# Nanobody changes at the surface of archaeal CheY

Target, the archaeal chemotaxis protein CheY: MAKILVVDDSFDDLETIKQVLETKKHEVTVATNGAQALNAAKITNFDLILLDIQMPTLSGYDLIGLLKEKMNGRTKVVFVSIIPRREADLTEVDGFIQKPFSPKAVLEEVGRMLAA

Starting binder, a 120-residue nanobody: QVQLQESGGGLVQPGGSLRLSCAASGSIGTDSVMGWYRQTPGNQRELVATISSGGYTRYADSLKGRFTISRENAENTVYLQMNSLKPEDTAIYYCKYFAVIGAYEIAEYWGQGTQVTVSS

Here is the predicted structure of the unmutated complex.
């Protein structure tokens, strides 16, 4: 069981990821934009953040810099994105999930992040 | 509202250097990202570099090593040091400012742009 923040401007993707993660009894907080994500990170020390790259106004690339100011050094960050892995800049994150995703792919990457 | 004042552009020979600056004033947020984007005619603006209020930087892959972004938080000013300039770096360079304002609002502001021309 872990505390996980999921940031995505797509309601459908948020609900899907949340439901998948809750099957493993994770405590999931959702945010639809960067401001909500930053506010959540002020209140809770998350074990893992799942972060969409392509969002209006403040992209995942922009947001990760601000989130790292709020995080402790143990928090893992995984991009979840329609952007192909070969085109994504992954230097600031610990993992990656390609959209469209399966429940299995989500659980495998999350499990890998939390075991490390 | 945030106002952005860009400076430092101009004409330079290939291999030369320029330093761009952008000062932000007005309703400055505590959590912000400042950066530089550039645009050539007929193309979309592309990332050059960004830096967060906490000092985290991101660069376009092709520019890494030649360009350095830095930030002076006390002055709300971002700098772009551009070295080993090439003709393909010719573009209008725009300062961009993102801030969380209030409880849940994100604001995005762009500067007017400053021309950088690299030619022999």
């Amino acid at each position: 069981m872990a505390k996980i923040l999921v940031v995505d401007d797509s309601f459908d993707d948020l609900e899907t990821i949340k439901q998948v993660l809750e099957t493993k009894k994770h405590e999931v907080t959702v945010a639809t934009n960067g401001a909500q994500a930053l506010n959540a990170a002020k209140i809770t020390n998350f074990d893992l953040i799942l972060l969409d790259i392509q969002m209006p106004t403040l992209s995942g690339y922009d947001l990760i810099g601000l989130l790292k100011e709020k995080m402790n050094g143990r928090t893992k960050v995984v991009f979840v994105s329609i952007i192909p892995r070969r085109e994504a800049d992954l230097t600031e994150v610990d993992g990656f999930i390609q959209k469209p995703f399966s429940p299995k792919a989500v659980l495998e990457e999350v499990g890998r992040m939390l075991a490390a | 509202q945030v106002q952005l004042q860009e400076s430092g552009g101009g004409l330079v020979q290939p291999g030369g250097s320029l330093r761009l600056s952008c000062a932000a004033s007005g309703s400055i947020g505590t959590d912000s990202v400042m950066g530089w984007y550039r645009q050539t005619p007929g193309n979309q603006r592309e990332l050059v570099a960004t830096i967060s209020s906490g000092g985290y930087t991101r660069y376009a892959d092709s520019l890494k090593g030649r360009f350095t972004i830095s930030r002076e938080n006390a002055e709300n000013t971002v700098y772009l040091q551009m070295n080993s300039l090439k003709p393909e770096d010719t573009a209008i360079y725009y300062c961009k400012y993102f801030a969380v304002i209030g409880a849940y609002e994100i604001a995005e502001y762009w500067g007017q742009g400053t021309q950088v021309t690299v030619s022999s």

The site on CheY spans helical residues in the stretches Gly34 to Lys42 and Tyr61 to Lys70, together with loop residues Asn33, Thr57, Leu58 and Asp89. All structures and binding effects here are model predictions, and experiments might show otherwise.

Numbering is sequential along each chain and follows no antibody scheme. Every change is made in the binder, starting from the running best.

## Trial 1: p.Ser32Asn + p.Gly54Pro + p.Tyr104Asp

In CDR1, Ser32 grazes target Leu66. The backbone of CDR2's Gly54 hydrogen-bonds to target Glu69, and CDR3's Tyr104 rests on target Gln36. When evaluated, the set hurts predicted binding. No reliable pose emerges, so the cause is unclear.

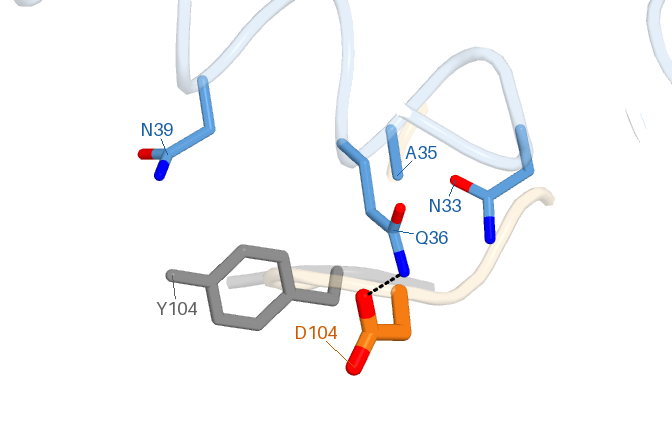
p.Tyr104Asp near target Asn33, Gln36 and Asn39, with the old side chain gray, the new one orange and target residues blue. In every panel, a dashed line is a polar contact in that particular model; some don't hold up in repeat predictions, and the text doesn't count them.

## Trial 2: p.Phe98Val + p.Ile101Val + p.Ala103Tyr

Within CDR3, Phe98 lies against target Thr57 and Leu58, while Ile101 and Ala103 have no lasting contact. After these changes, predicted affinity is much higher, and the variant becomes the running best.

Val98 keeps both contacts with less bulk, and Val101 stays uninvolved. Tyr103 packs against target Asn39 and hydrogen-bonds to it through the backbone, while binder Ile106 reaches target Asn33. The added contacts probably help, though no change is isolated.

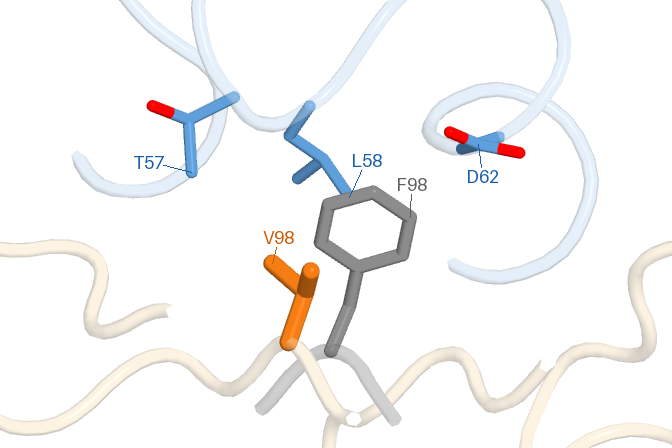
p.Phe98Val beside target Thr57, Leu58 and Asp62.

## Trial 3: p.Tyr104Asp + p.Ala107Val

Tyr104 rests on target Gln36 and now has a backbone hydrogen bond to target Asn33. Ala107 has no steady partner. The pair outperforms the running best in prediction and is carried forward.

Asp104 still meets Gln36, Val107 brushes target Thr57, and binder Ser52 gains a hydrogen bond to target Glu69. A small polar side chain may suit the amide-rich patch around Gln36.

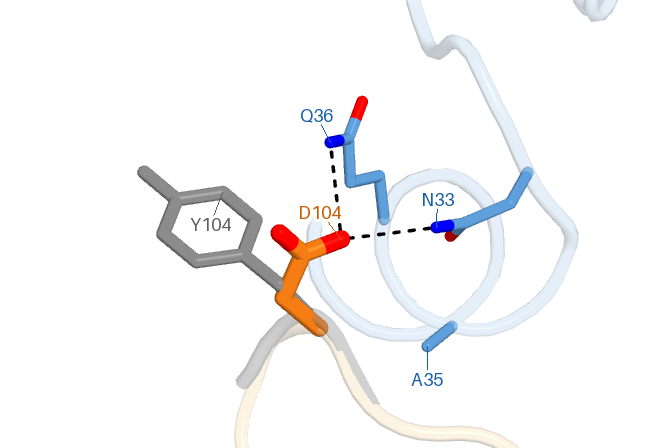
p.Tyr104Asp beside target Asn33, Ala35 and Gln36.

## Trial 4: p.Ser32Lys + p.Tyr56Arg + p.Tyr103His

Ser32 grazes target Leu66, Tyr56 covers target Gly65, Lys68 and Glu92, and Tyr103 holds target Asn39. There is reason to expect much weaker binding. The model finds no dependable pose, though losing both tyrosine surfaces could contribute.

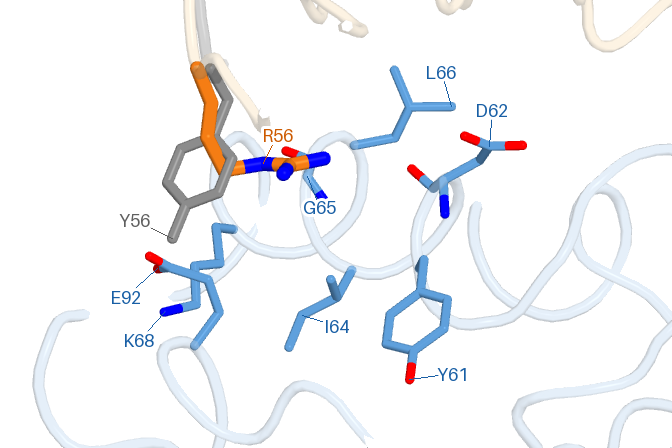
p.Tyr56Arg, overlaid on the earlier pose, near target Gly65, Lys68 and Glu92.

## Trial 5: p.Ser52Gln + p.Lys96Ile + p.Glu108Gln

Ser52 hydrogen-bonds to target Glu69, Lys96 skims target Thr57 and Asp62, and Glu108 leans on Thr57. Given these changes, predicted binding drops sharply.

Gln52 bonds instead to the Asp62 backbone and meets target Gly65 and Leu66. Ile96 loses contact, Gln108 keeps Thr57, and binder Val33 leaves Asp62. The longer glutamine may unsettle the fit against this helix.

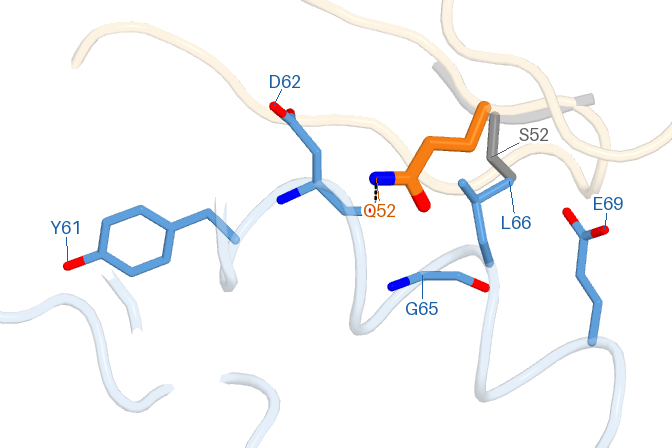
p.Ser52Gln among target Asp62, Gly65, Leu66 and Glu69.

## Trial 6: p.Ser52Asn + p.Tyr56Leu + p.Glu105Asp

Ser52 bonds to target Glu69, Tyr56 spans target Gly65, Lys68 and Glu92, and Glu105 grazes target Ala35. The combination hurts computed binding.

Asn52 switches to the Gly65 backbone, Leu56 retains only Glu92, and Asp105 remains peripheral. Leucine probably cannot cover the helix as a flat ring does.

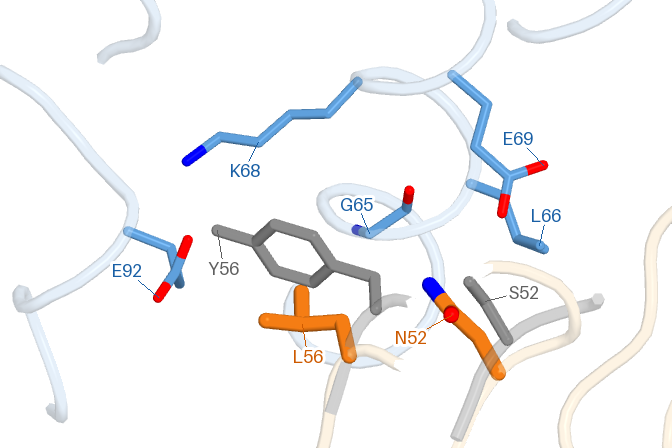
p.Tyr56Leu + p.Ser52Asn near target Gly65, Lys68, Glu69 and Glu92.

## Trial 7: p.Val33Gln + p.Ser52Tyr + p.Ser53His

Val33 sits against target Asp62 and Leu66, Ser52 bonds to target Glu69, and Ser53 lightly touches Leu66 and Glu69. After the changes, expected affinity is far lower. No trustworthy pose results, but three larger side chains could crowd the helix.

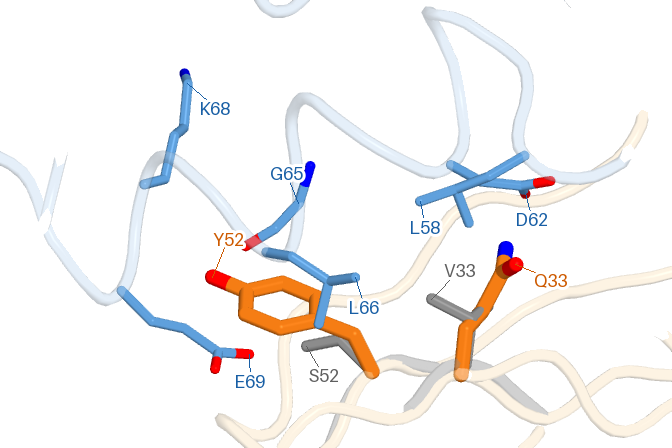
p.Ser52Tyr + p.Val33Gln, overlaid on the earlier pose, near target Asp62, Leu66 and Glu69.

## Trial 8: p.Val98Tyr + p.Asp104Thr + p.Ile106Thr

Val98 contacts target Leu58, and Asp104 target Gln36. Ile106 bridges target Asn33, Gly34, Ala35, Thr57 and Leu58. This set is predicted to underperform the running best by a wide margin.

Tyr98 meets Thr57 and Leu58 and bonds to the Thr57 backbone, but both new threonines make only glancing contact, and binder Glu108 leaves Thr57. Losing isoleucine's nonpolar packing is a plausible cost.

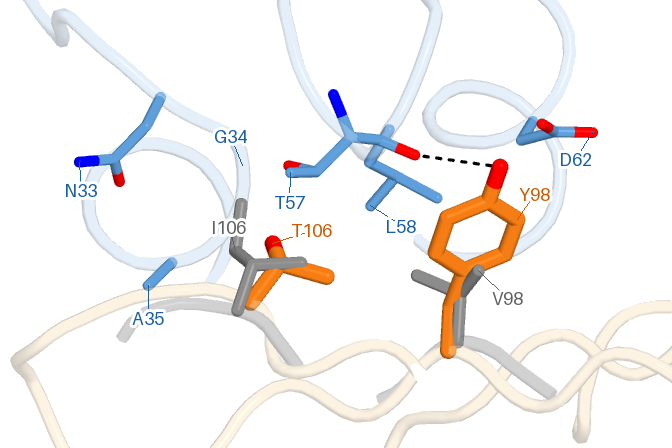
p.Ile106Thr + p.Val98Tyr near target Ala35, Thr57 and Leu58.

## Trial 9: p.Val98Phe + p.Tyr103Ala + p.Asp104Tyr

These CDR3 residues meet target Leu58, Asn39 and Gln36, respectively. Binding is expected to be much weaker. No convincing pose is found, but the set undoes three changes from trials 2 and 3, suggesting that at least one matters.

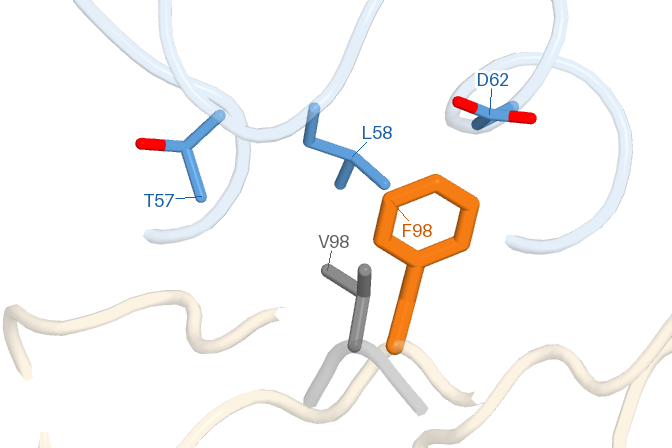
p.Val98Phe beside target Thr57, Leu58 and Asp62.

## Trial 10: p.Tyr56Met + p.Val100Leu

Tyr56 lies across target Gly65, Lys68 and Glu92, and Val100 touches target Ala35. With this pair, modelled binding falls steeply.

Leu100 adds target Leu38, while Met56 loses Lys68. An aromatic face may suit the lysine's long aliphatic stem better than flexible methionine does.

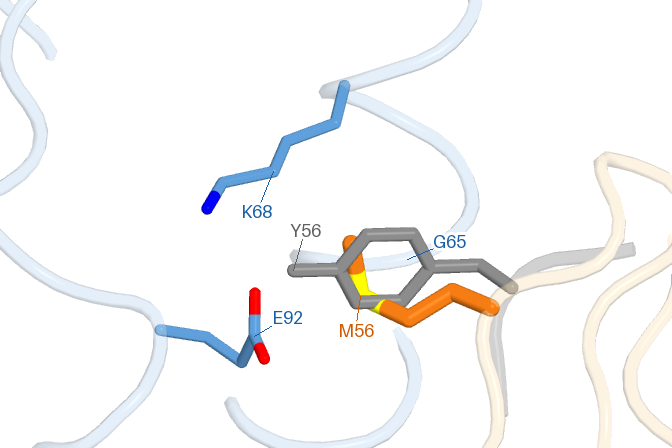
p.Tyr56Met near target Gly65, Lys68 and Glu92.

## Trial 11: p.Tyr56Asn + p.Val100Leu + p.Glu105Ser

Tyr56 covers target Gly65, Lys68 and Glu92. Val100 rests on target Ala35, which Glu105 only grazes. On evaluation, the set hurts predicted binding.

Leu100 spreads onto target Gly34, Leu38, Leu58 and Leu66, binder Thr50 bonds to target Asp62, and Ser105 stays marginal. However, Asn56 keeps only Gly65, and binder Ser52 loses its bond to target Glu69. The extra packing apparently cannot offset these losses.

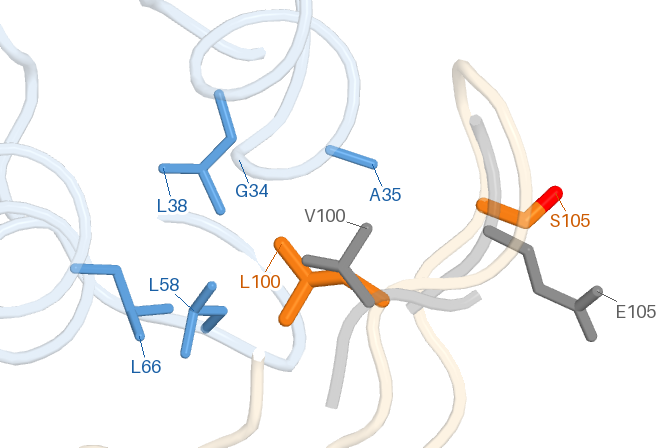
p.Val100Leu + p.Glu105Ser near target Ala35, Leu38, Leu58 and Leu66.

## Trial 12: p.Gly29Ser + p.Ser32Asn + p.Gly54Pro

Gly29 has no steady contact, Ser32 skims target Leu66, and the Gly54 backbone bonds to target Glu69. After these changes, predicted affinity is higher, making this the running best.

Ser29 and Asn32 add no contacts. Pro54, which lacks a backbone NH, packs against Glu69. Binder Ser52 moves its bond to the target Gly65 backbone, binder Val100 reaches target Leu38, and binder Asp31 escapes the like charge of Glu69. Proline may stiffen CDR2 usefully. The changes at 32 and 54 also featured in trial 1, so their value seems to depend on context.

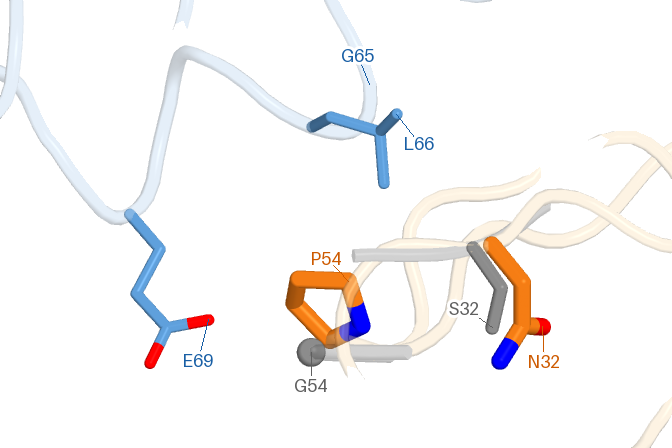
p.Gly54Pro + p.Ser32Asn near target Gly65, Leu66 and Glu69.

## Trial 13: p.Asn32Val + p.Arg58Asp

Asn32 brushes target Leu66. Binder Arg58 lies on target Tyr61 and forms a salt bridge with target Asp89. In prediction, the pair falls far short of the running best.

Val32 remains peripheral. Asp58 keeps Tyr61 but faces target Asp62 and Asp89, and binder Asp31 again nears target Glu69. Repulsion between acids is the likely penalty.

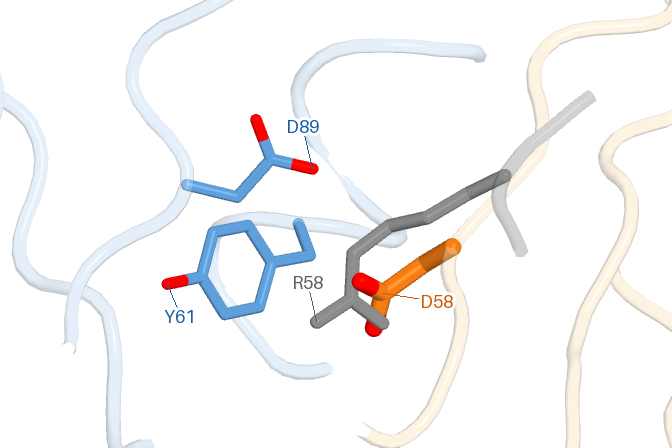
p.Arg58Asp beside target Tyr61 and Asp89.

## Trial 14: p.Pro54Gly + p.Val98Tyr + p.Tyr103Ala

Pro54 meets target Glu69, Val98 target Thr57 and Leu58, and Tyr103 target Asn39. There is reason to expect a large loss of binding. Without a reliable pose, the three effects cannot be traced.

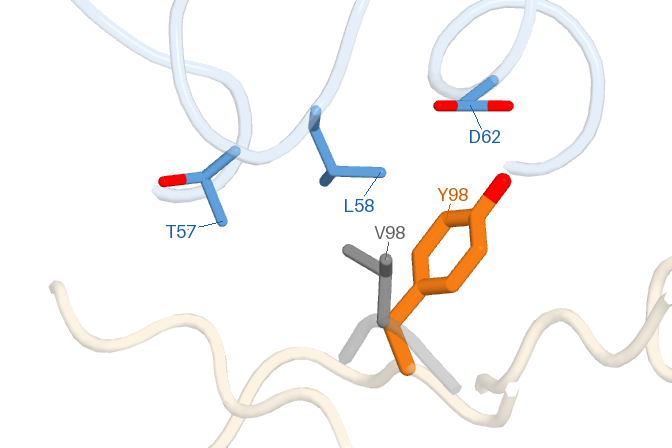
p.Val98Tyr beside target Thr57, Leu58 and Asp62.

## Trial 15: p.Arg58Lys + p.Tyr103Ser + p.Asp104Glu

Binder Arg58 engages target Tyr61 and Asp89, Tyr103 holds target Asn39, and Asp104 now hydrogen-bonds to target Asn33 and Gln36. Given this set, predicted binding drops.

Lys58 preserves both interactions. Ser103 touches Asn39 without the backbone bond, and Glu104 loses both its bonds. The cost probably lies in CDR3, where glutamate may be too long for the two amides.

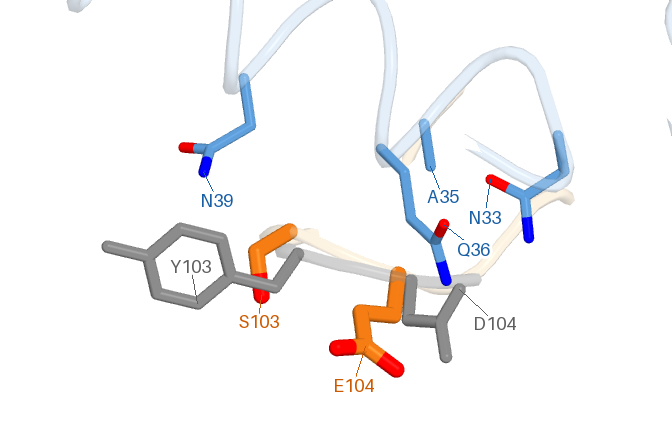
p.Tyr103Ser + p.Asp104Glu near target Asn33, Gln36 and Asn39.

## Trial 16: p.Asp31Gly + p.Tyr56Val + p.Ile106His

Asp31 touches target Leu38 and Leu66 and forms salt bridges with target Lys42 and Lys70. Tyr56 covers target Gly65 and Lys68, and Ile106 meets target Asn33, Thr57 and Leu58. The set badly hurts computed binding. No credible pose remains, perhaps because all three loops lose an anchor.

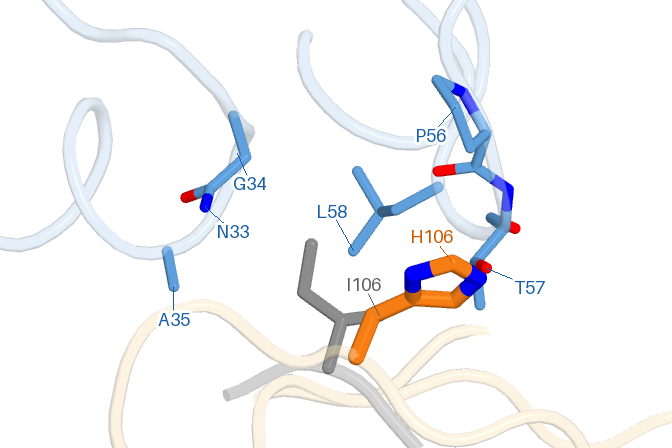
p.Ile106His, overlaid on the earlier pose, near target Asn33, Thr57 and Leu58.

## Trial 17: p.Asp31Pro + p.Gly102Arg + p.Ile106Leu

Asp31 pairs with target Lys42 and Lys70, the Gly102 backbone bonds to target Asn39, and Ile106 rests on target Asn33, Thr57 and Leu58. After the changes, modelled affinity is much lower.

Pro31 keeps only target Leu66, Arg102 has no stable contact, and Leu106 trades Asn33 for target Ala35. The lost salt bridges and backbone bond probably account for much of the decline.

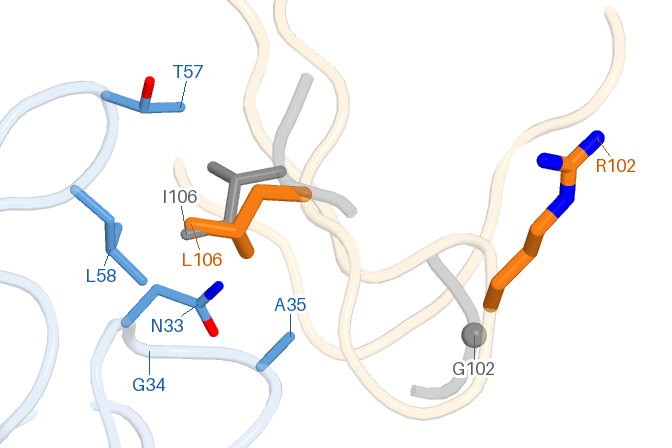
p.Ile106Leu + p.Gly102Arg near target Asn33, Ala35, Thr57 and Leu58.

## Trial 18: p.Val98Phe + p.Tyr103Lys + p.Asp104Tyr

Val98 sits on target Thr57 and Leu58, Tyr103 on target Asn39, and Asp104 bonds to target Asn33 and Gln36. The variant is predicted to underperform the running best heavily. As in trial 9, which alters the same positions, no dependable pose is available to explain why.

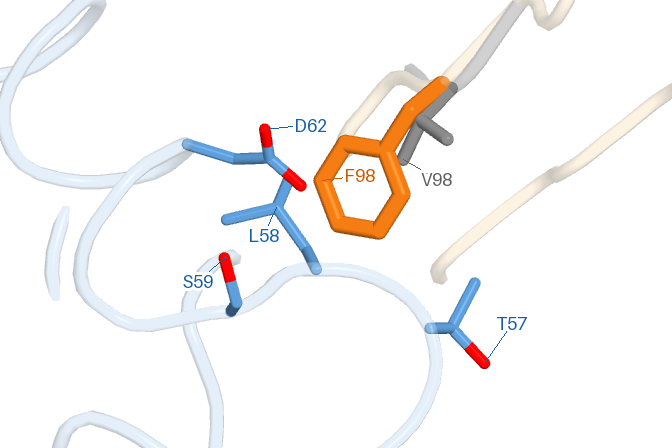
p.Val98Phe, overlaid on the earlier pose, near target Thr57, Leu58 and Asp62.

## The overall best

The best design comes from trial 12 and carries the changes of trials 2, 3 and 12. It is predicted to bind far better than the start, with moderate confidence in the modelled interface.

Final binder: QVQLQESGGGLVQPGGSLRLSCAASGSISTDNVMGWYRQTPGNQRELVATISSPGYTRYADSLKGRFTISRENAENTVYLQMNSLKPEDTAIYYCKYVAVVGYDEIVEYWGQGTQVTVSS

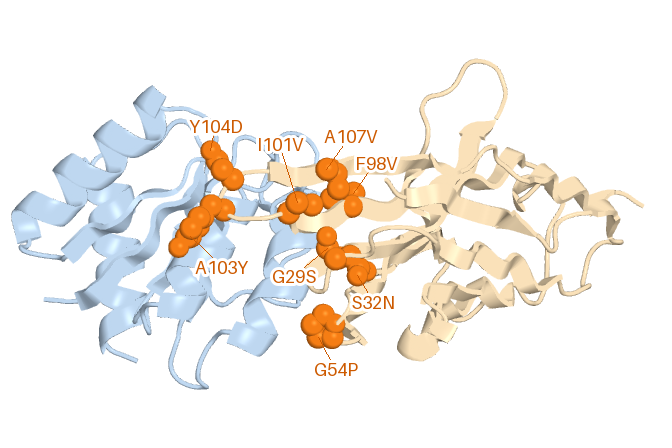
The final complex, with the target pale blue, the binder pale orange and side chains that differ from the start as orange spheres.

## What the predictions favor

Every trial combines changes, so these preferences are inferences. In CDR1, the predictions favor acidic Asp31 facing target Lys42 and Lys70, and compact Val33 against target Asp62 and Leu66. In CDR2, they favor small Ser52 and aromatic Tyr56 over the target helix at Gly65, with Pro54 beside target Glu69. Binder position 58 suits a positive charge near target Asp89.

In CDR3, nonpolar Val98 and Ile106 cover target Thr57 and Leu58, and Val100 meets target Ala35 and Leu38. Gly102 and Tyr103 offer backbone hydrogen bonds to target Asn39, and short, polar Asp104 bonds to target Asn33 and Gln36.

On the binder, the predictions argue against an acid at 58, larger residues at 52, a return to aromatics at 98, polar residues at 106, and giving up Asp31, Tyr56 or Tyr103.